Student: The target is the beta-lactamase hydrolase-like protein phosphatase-like domain-containing protein from Rhizobiaceae: MSIRSIDPSFHVTGQIKPQELQAIAELGFKAVVCMRPDKEGFFQPAFDEIANSAREVGLDAHYLPVVPGSISFDQARELKAIISRQSGPILAYCASGQRCAAAYDLAKRVP

The starting antibody Fv, numbered sequentially along its heavy (H:) and light (L:) chains, is: VH: QVQLVQSGAEVKKPGASVKVSCKAFGYTLLIYNIHWVRQAPGQGLEWVGWIRPRDGETNYAQKFQGRVTMTRDTSISTAYMELSRLRSDDTAVYYCARLDWDDTSLDIWGQGTMVTVSS VL: DIQMTQSPSSVSASVGDRVTIACRASESVSYALNWYQQRPGKAPQLLIYAADDLQSGVPSRFSGSGSGTDFTLTINSLQPEDFATYYCQQELYHPYTFGGGTKLEIK

Backbone model:
């Protein structure tokens, strides 16, 4: 997987697999945020599979789906809340990471 | 070889409909969304919408809502775009294009289908 | 809708020149910005995705930069095959929108 660092607290990537959660935890991430709606991609693991694997390695997992081309202030506000509750860096993912980066951009502008 | 092959040129009168086909070769149609983009003679590119072949879900630009219908037949690896109530300013080359599986870009384009609307 | 504004609309240049094409979005599109090349009579071809990533098979003389609202395509050491029309396209919000194009002509 290819991780793009937006800042020290927030990183983005494309679709992850359950098997990658151990490596994600070893890199020092405290949570994963799934911003990809279930059943969007043909080969996409369900969020529940990711969440189960995250639990096994001590990572928090959050489901915050964003439909492509449609990011709302409410979704950005929820992302901001998730970030504020973590004691370390977050890895957010969607198909490519682009929605995640855009949502974070918007989150920085909401109160 | 991965490619999209479109149906041939069409000449239509105002008020008619046109249905353009886009057949996928070298990959599984179900995996990738198909976008439709048009280009009037001497003009730029205009997005029409997309279809997700797996379940038939569509999204159309507001300008075309109510006049465009996108469908697919996965048994023959083909996507379709139908535009109704044609008018002269619908004269354009219509392209189908594949959205990359990671949703970042239109990486494979069909050769285009010229649709001419004249009285 | 997000308006994509390209400048210049056309540019004349010689083989070997360096050309810069600008694209501005009316609202931030983060890095969800693609560049396409269209040769006369041909379908568009992807050059750059995610603002600065080269598509496989694209020569390294092409590069992209920018994020948010301001983006640039640069072509170093122009070759005869580079005389074409270039379009930027945002992919963050529906409807997906293209710039008006920049026609690169031989001087």
């Amino acid at each position: 997987m290819s991780i793009r660092s937006i800042d020290p607290s927030f990183h983005v990537t494309g679709q992850i697999k359950p098997q990658e959660l151990q490596a994600i935890a070893e890199l020092g991430f405290k949570a994963v945020v799934c911003m990809r709606p279930d059943k969007e991609g043909f080969f996409q693991p369900a969020f529940d599979e990711i969440a189960n694997s995250a639990r096994e390695v001590g990572l928090d997992a959050h489901y915050l789906p964003v439909v492509p081309g449609s990011i709302s202030f409410d979704q950005a506000r929820e992302l901001k809340a998730i970030i504020s509750r973590q004691s370390g860096p977050i890895l957010a993912y969607c198909a490519s990471g682009q929605r995640c980066a855009a949502a974070y951009d918007l989150a920085k502008r909401v109160p | 070889q991965v490619q999209l092959v479109q149906s041939g040129a069409e000449v239509k009168k105002p008020g008619a409909s046109v249905k353009v086909s886009c057949k996928a070769f070298g990959y599984t149609l179900l995996i990738y969304n198909i976008h439709w983009v048009r280009q009037a003679p001497g003009q730029g590119l205009e997005w029409v919408g997309w279809i997700r072949p797996r379940d038939g879900e569509t999204n159309y630009a507001q300008k075309f809502q109510g006049r465009v219908t996108m469908t697919r037949d996965t048994s023959i690896s083909t996507a379709y775009m139908e535009l109704s109530r044609l008018r002269s300013d619908d004269t354009a080359v219509y392209y189908c294009a594949r959205l990359d599986w990671d949703d970042t870009s239109l990486d494979i384009w069909g050769q285009g289908t010229m649709v001419t609307v004249s009285s | 809708d997000i308006q994509m504004t390209q400048s210049p609309s056309s540019v004349s240049a010689s083989v070997g020149d360096r050309v810069t094409i600008a694209c501005r979005a009316s609202e931030s599109v983060s890095y969800a910005l693609n560049w396409y090349q269209q040769r006369p009579g041909k379908a568009p071809q992807l050059l750059i995705y995610a603002a600065d990533d080269l598509q496989s098979g694209v020569p390294s003389r092409f590069s992209g930069s920018g994020s948010g609202t301001d983006f640039t395509l640069t072509i170093n050491s122009l070759q005869p095959e580079d005389f074409a029309t270039y379009y930027c396209q945002q992919e963050l919000y529906h409807p997906y929108t293209f710039g008006g194009g920049t026609k690169l002509e031989i001087k």

Tutor: None of these binders has been made or tested; their structures and binding effects are predictions.

Student: Consider H:R54S. Does it raise, lower, or preserve binding?

Tutor: It lowers predicted binding. Serine removes a long, positive side chain from CDR-H2, but neither this mutant nor the start can be placed reliably on the target, so the cause is unclear.

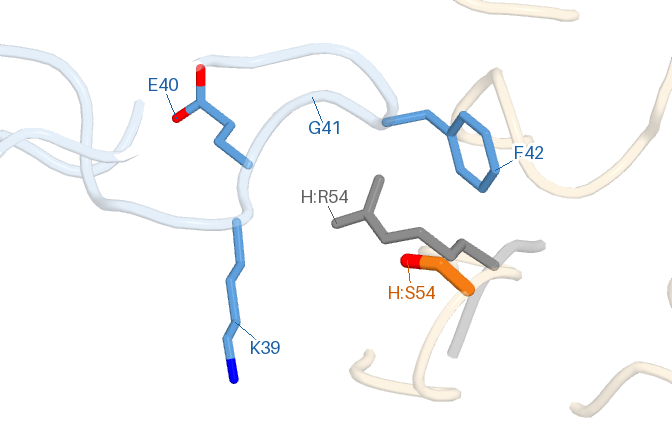
H:R54S near target K39, E40, G41 and F42, with the old side chain gray, the new one orange and target residues blue. In every panel, a dashed line is a polar contact in that particular model; some don't hold up in repeat predictions, and the text doesn't count them.

Student: Could L:Y93D with L:H94A give a tighter hold?

Tutor: No, the modelled hold is looser than the start's. CDR-L3 loses two rings and gains a negative charge, though the binding arrangement is too uncertain to say which matters.

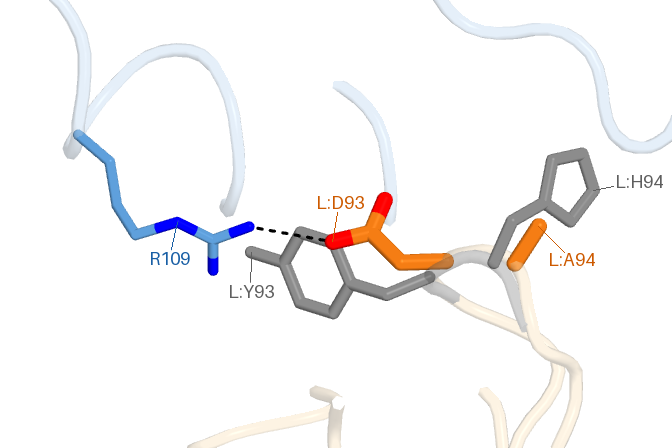
L:Y93D and L:H94A near target R109, with the old binder overlaid on the new pose.

Student: Does H:D102N with L:S30V weaken binding?

Tutor: No, it greatly strengthens predicted binding, making this the running best. A defined pose now emerges: L:V30 in CDR-L1 rests against the target's helical A101, A102 and D105, while H:N102 in CDR-H3 grazes target A95 and S96. A compact hydrophobic valine plausibly suits those alanines, but losing the aspartate's charge may also help.

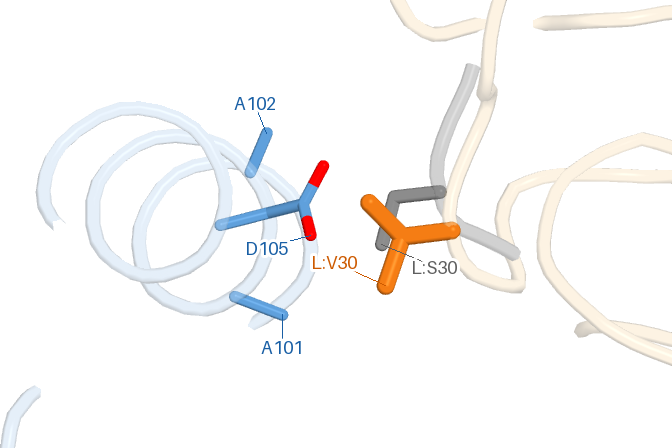
L:S30V beside target A101, A102 and D105.

Student: Any binding benefit from adding H:R52Y and L:A50K?

Tutor: None. The pair is a large predicted liability. Beforehand, H:R52 brushes target E40, and L:A50 in CDR-L2 brushes target R4 and Q98; afterward, there is no dependable pose. Removing a positive charge near E40 and adding one near R4 could both be costly.

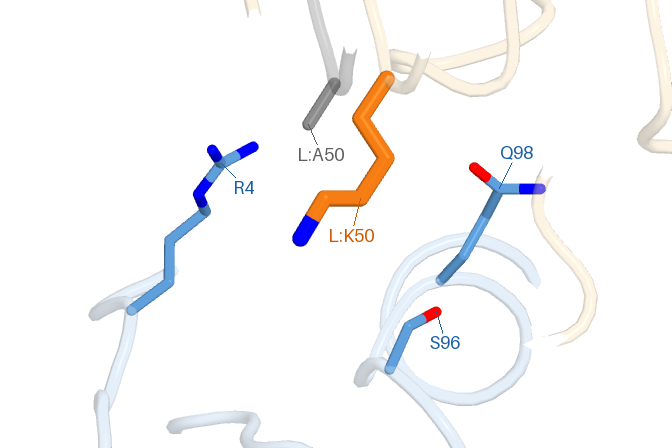
L:A50K near target R4, S96 and Q98.

Student: Consider H:T104Y with L:A50S. Does binding rise, fall, or hold?

Tutor: It is predicted to fall sharply. H:T104 lightly touches target S96 and Q98 in the running best, and L:A50 also borders Q98. The mutant's placement is uncertain, so crowding by tyrosine is only a guess, and serine may share the blame.

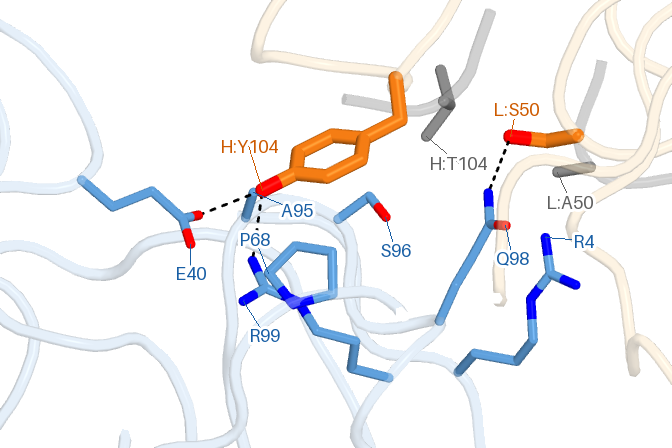
H:T104Y and L:A50S with target residues including R4, S96 and Q98.

Student: Could H:W101E with H:N102M tighten the hold?

Tutor: Yes, the computed hold is tighter, and both replacements join the running best. H:W101 has no consistent target contact, whereas H:E101 lies against target loop residue F43. H:M102 skims target A95 and S96, as the asparagine does. Elsewhere, L:Y31 gains a hydrogen bond to the backbone of target Q98. These added contacts may explain the gain, but neither replacement earns separate credit.

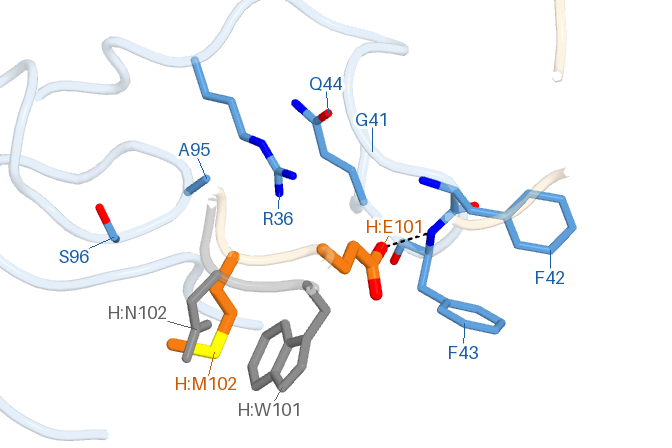
H:W101E and H:N102M with target residues including F43, A95 and S96.

Student: Does L:E91N weaken binding?

Tutor: No, predicted binding is much stronger, so this becomes the running best. Both side chains at this CDR-L3 position only just reach target Q98, so the contacts don't explain it. Perhaps a neutral amide is easier than a charged carboxylate to shield from water at the interface.

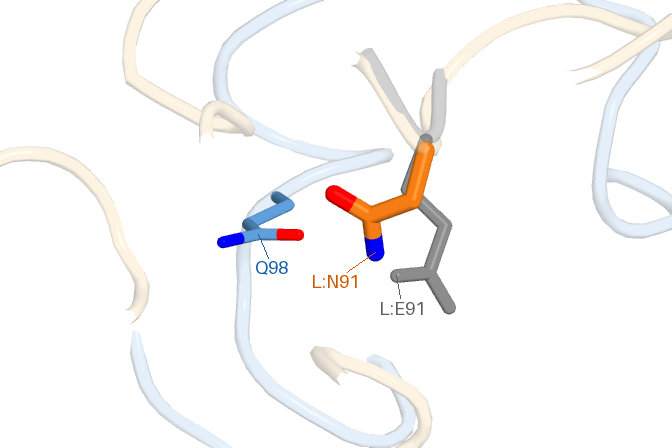
L:E91N beside target Q98.

Student: Any benefit from H:M102F with L:V30Y?

Tutor: None; expected binding is far weaker. H:M102 sits against target S96 in the running best, while phenylalanine merely grazes A95 and S96. Of valine's three target partners, L:Y30 keeps only A101. L:Y31 also loses contact with target A101, L:Y93 with target I71, and L:H94 loses its backbone hydrogen bond to target G69. The bulkier rings may displace the binder.

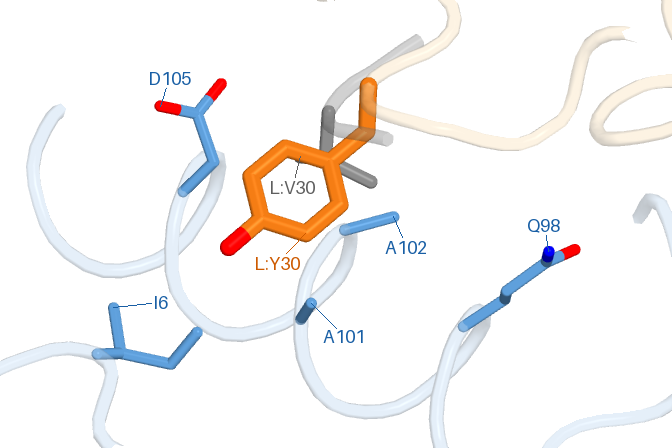
L:V30Y with target residues including A101, A102 and D105.

Student: Consider L:V30Y alone. Does it raise, lower, or preserve binding?

Tutor: It lowers predicted binding greatly. Tyrosine keeps target A102 and D105, even hydrogen bonding to D105, but gives up A101. Again L:Y31 and L:Y93 lose their contacts with target A101 and I71. The ring seems too large to sit against this helix without disturbing other contacts, and the new bond doesn't compensate.

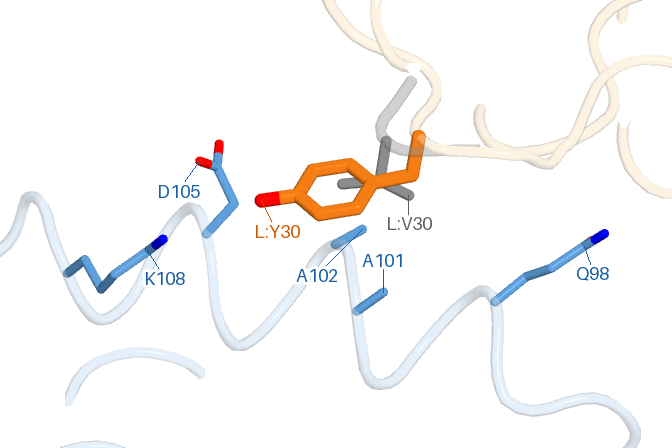
L:V30Y near target Q98, A101, A102, D105 and K108.

Student: Could L:A50R give a tighter hold?

Tutor: No, a looser one is predicted. Alanine makes only glancing contact with target R4 and Q98, while arginine brings its positive charge close to R4. Repulsion is the likely cost.

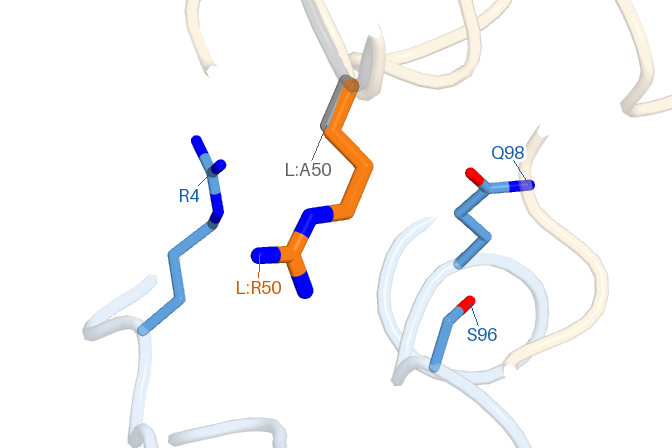
L:A50R near target R4, S96 and Q98.

Student: Does L:N91Q weaken binding?

Tutor: No, modelled binding looks about the same. Either amide just brushes target Q98, and L:L92 gains a contact with target I71 without evident benefit. That fits the idea that neutrality matters more here than exact length. The running best keeps asparagine.

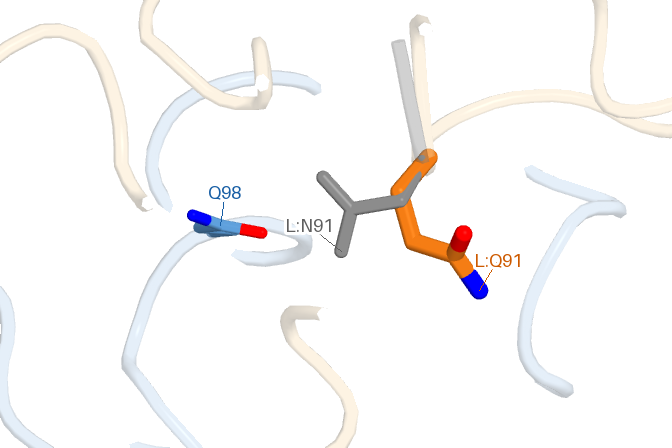
L:N91Q beside target Q98.

Student: Any binding benefit from H:L30S?

Tutor: No predicted benefit, and no harm. Both leucine and serine at this CDR-H1 position lie against target F42, suggesting that a large hydrophobic side chain is optional here. Leucine stays.

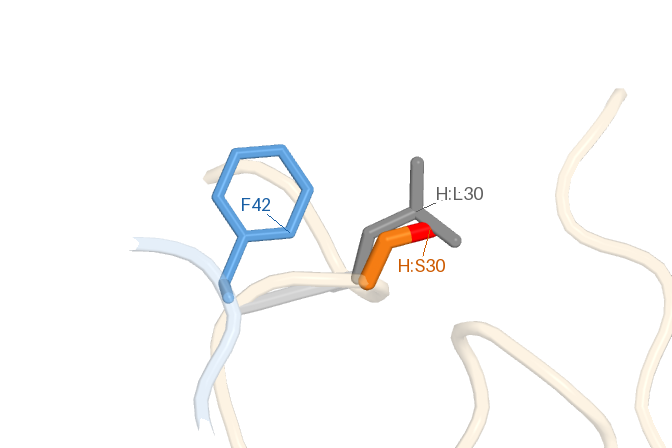
H:L30S beside target F42.

Student: Consider L:N91S with L:L92N. What happens to binding?

Tutor: It drops in the prediction. L:S91 turns a faint contact with target Q98 into a hydrogen bond, and new bonds link H:M102's backbone to target S96 and L:H94 to target P68's backbone. L:Y96 also meets target G69. However, L:L92 rests against target A102, whereas L:N92 only skims G69, Q98 and A102, and L:V30 loses A102 too. Losing hydrophobic cover over that alanine may outweigh the added bonds, though the two replacements' effects can't be separated.

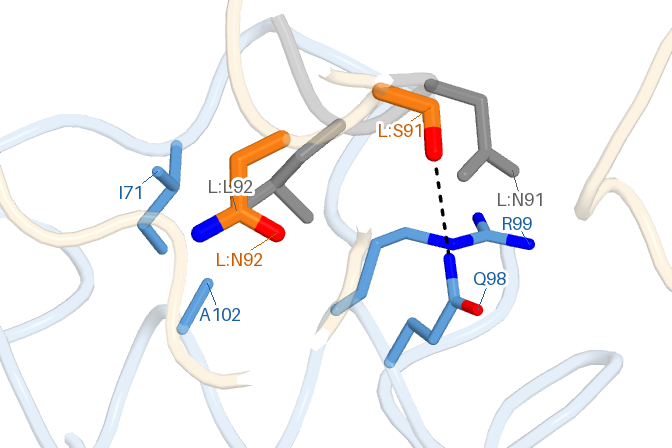
L:N91S and L:L92N near target I71, Q98, R99 and A102.

Student: Does H:R52D with L:S28Y weaken binding?

Tutor: Yes, by a wide computed margin. H:D52 loses arginine's light touch on target E40 and reverses the charge near that acid. L:Y28 leans on target D105 but lacks serine's hydrogen bond to it, and L:V30 loses D105. Either change could be responsible. New contacts, H:R54 against target E40 and a hydrogen bond from L:N91 to target Q98, don't make up the difference.

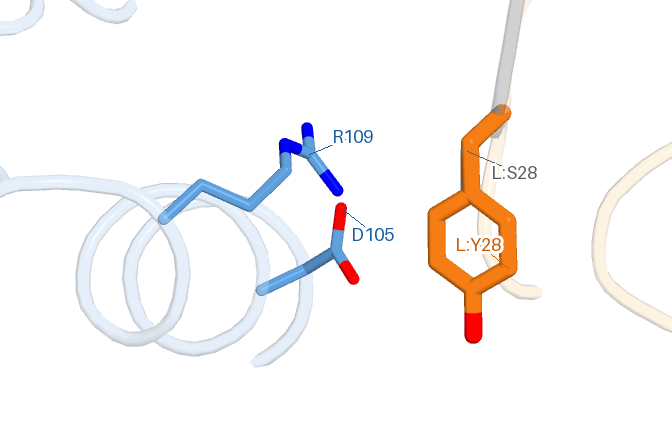
L:S28Y near target D105 and R109.

Student: Any benefit from H:D103G with L:V30Y?

Tutor: None. It's a major predicted liability, leaving no trustworthy pose. In the running best, H:D103 lies against target A95, near the similarly charged E40. Glycine removes that possible repulsion, but sacrifices the side chain and may loosen the loop. L:V30Y already disrupts the modelled fit against the helix alone, so glycine's own effect is unknown.

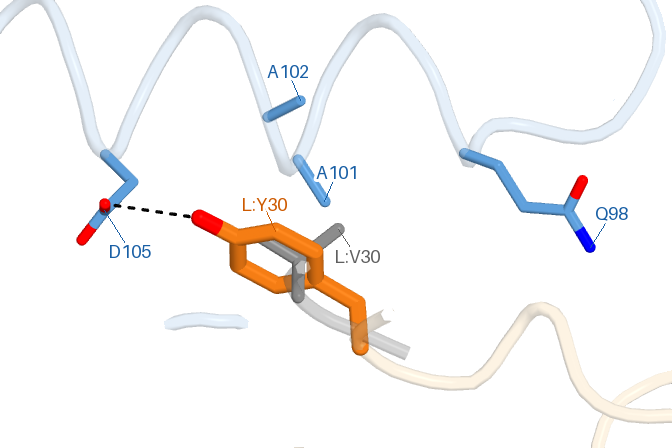
L:V30Y near target Q98, A101, A102 and D105.

Student: Which design comes out best overall?

Tutor: The one carrying H:W101E, H:D102M, L:S30V and L:E91N, with a confidently modelled interface and far better predicted binding than the start: VH: QVQLVQSGAEVKKPGASVKVSCKAFGYTLLIYNIHWVRQAPGQGLEWVGWIRPRDGETNYAQKFQGRVTMTRDTSISTAYMELSRLRSDDTAVYYCARLDEMDTSLDIWGQGTMVTVSS VL: DIQMTQSPSSVSASVGDRVTIACRASESVVYALNWYQQRPGKAPQLLIYAADDLQSGVPSRFSGSGSGTDFTLTINSLQPEDFATYYCQQNLYHPYTFGGGTKLEIK

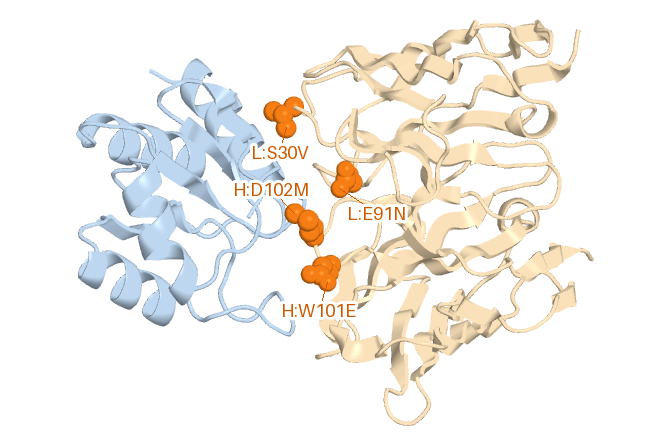
The whole final complex, with the target pale blue, the binder pale orange and side chains differing from the start as orange spheres.

Student: So what does this target want from a binder?

Tutor: The predictions favor aliphatic side chains against its helix: L:V30 on A101, A102 and D105, and L:L92 on A102. Nearby, small polar L:S28 hydrogen bonds to target D105, and L:A32 meets Q98. Aromatic L:Y31 covers target R4, Q98 and A101 and bonds to G97's backbone. At L:91, a neutral amide is favored over glutamate.

On the target's loops, L:Y93 contacts I71 and L:H94 pairs backbones with G69. H:I31 covers F42 and F43, with leucine or serine acceptable at H:30, and H:R54 bonds to the backbones of K39 and E40. H:M102, resting on S96, is favored jointly with H:E101.

The predictions argue against tyrosine at L:30, positive charge at L:50 and, less certainly, serine at H:54. They also suggest that extra hydrogen bonds are a poor trade for a close fit over target A101 and A102.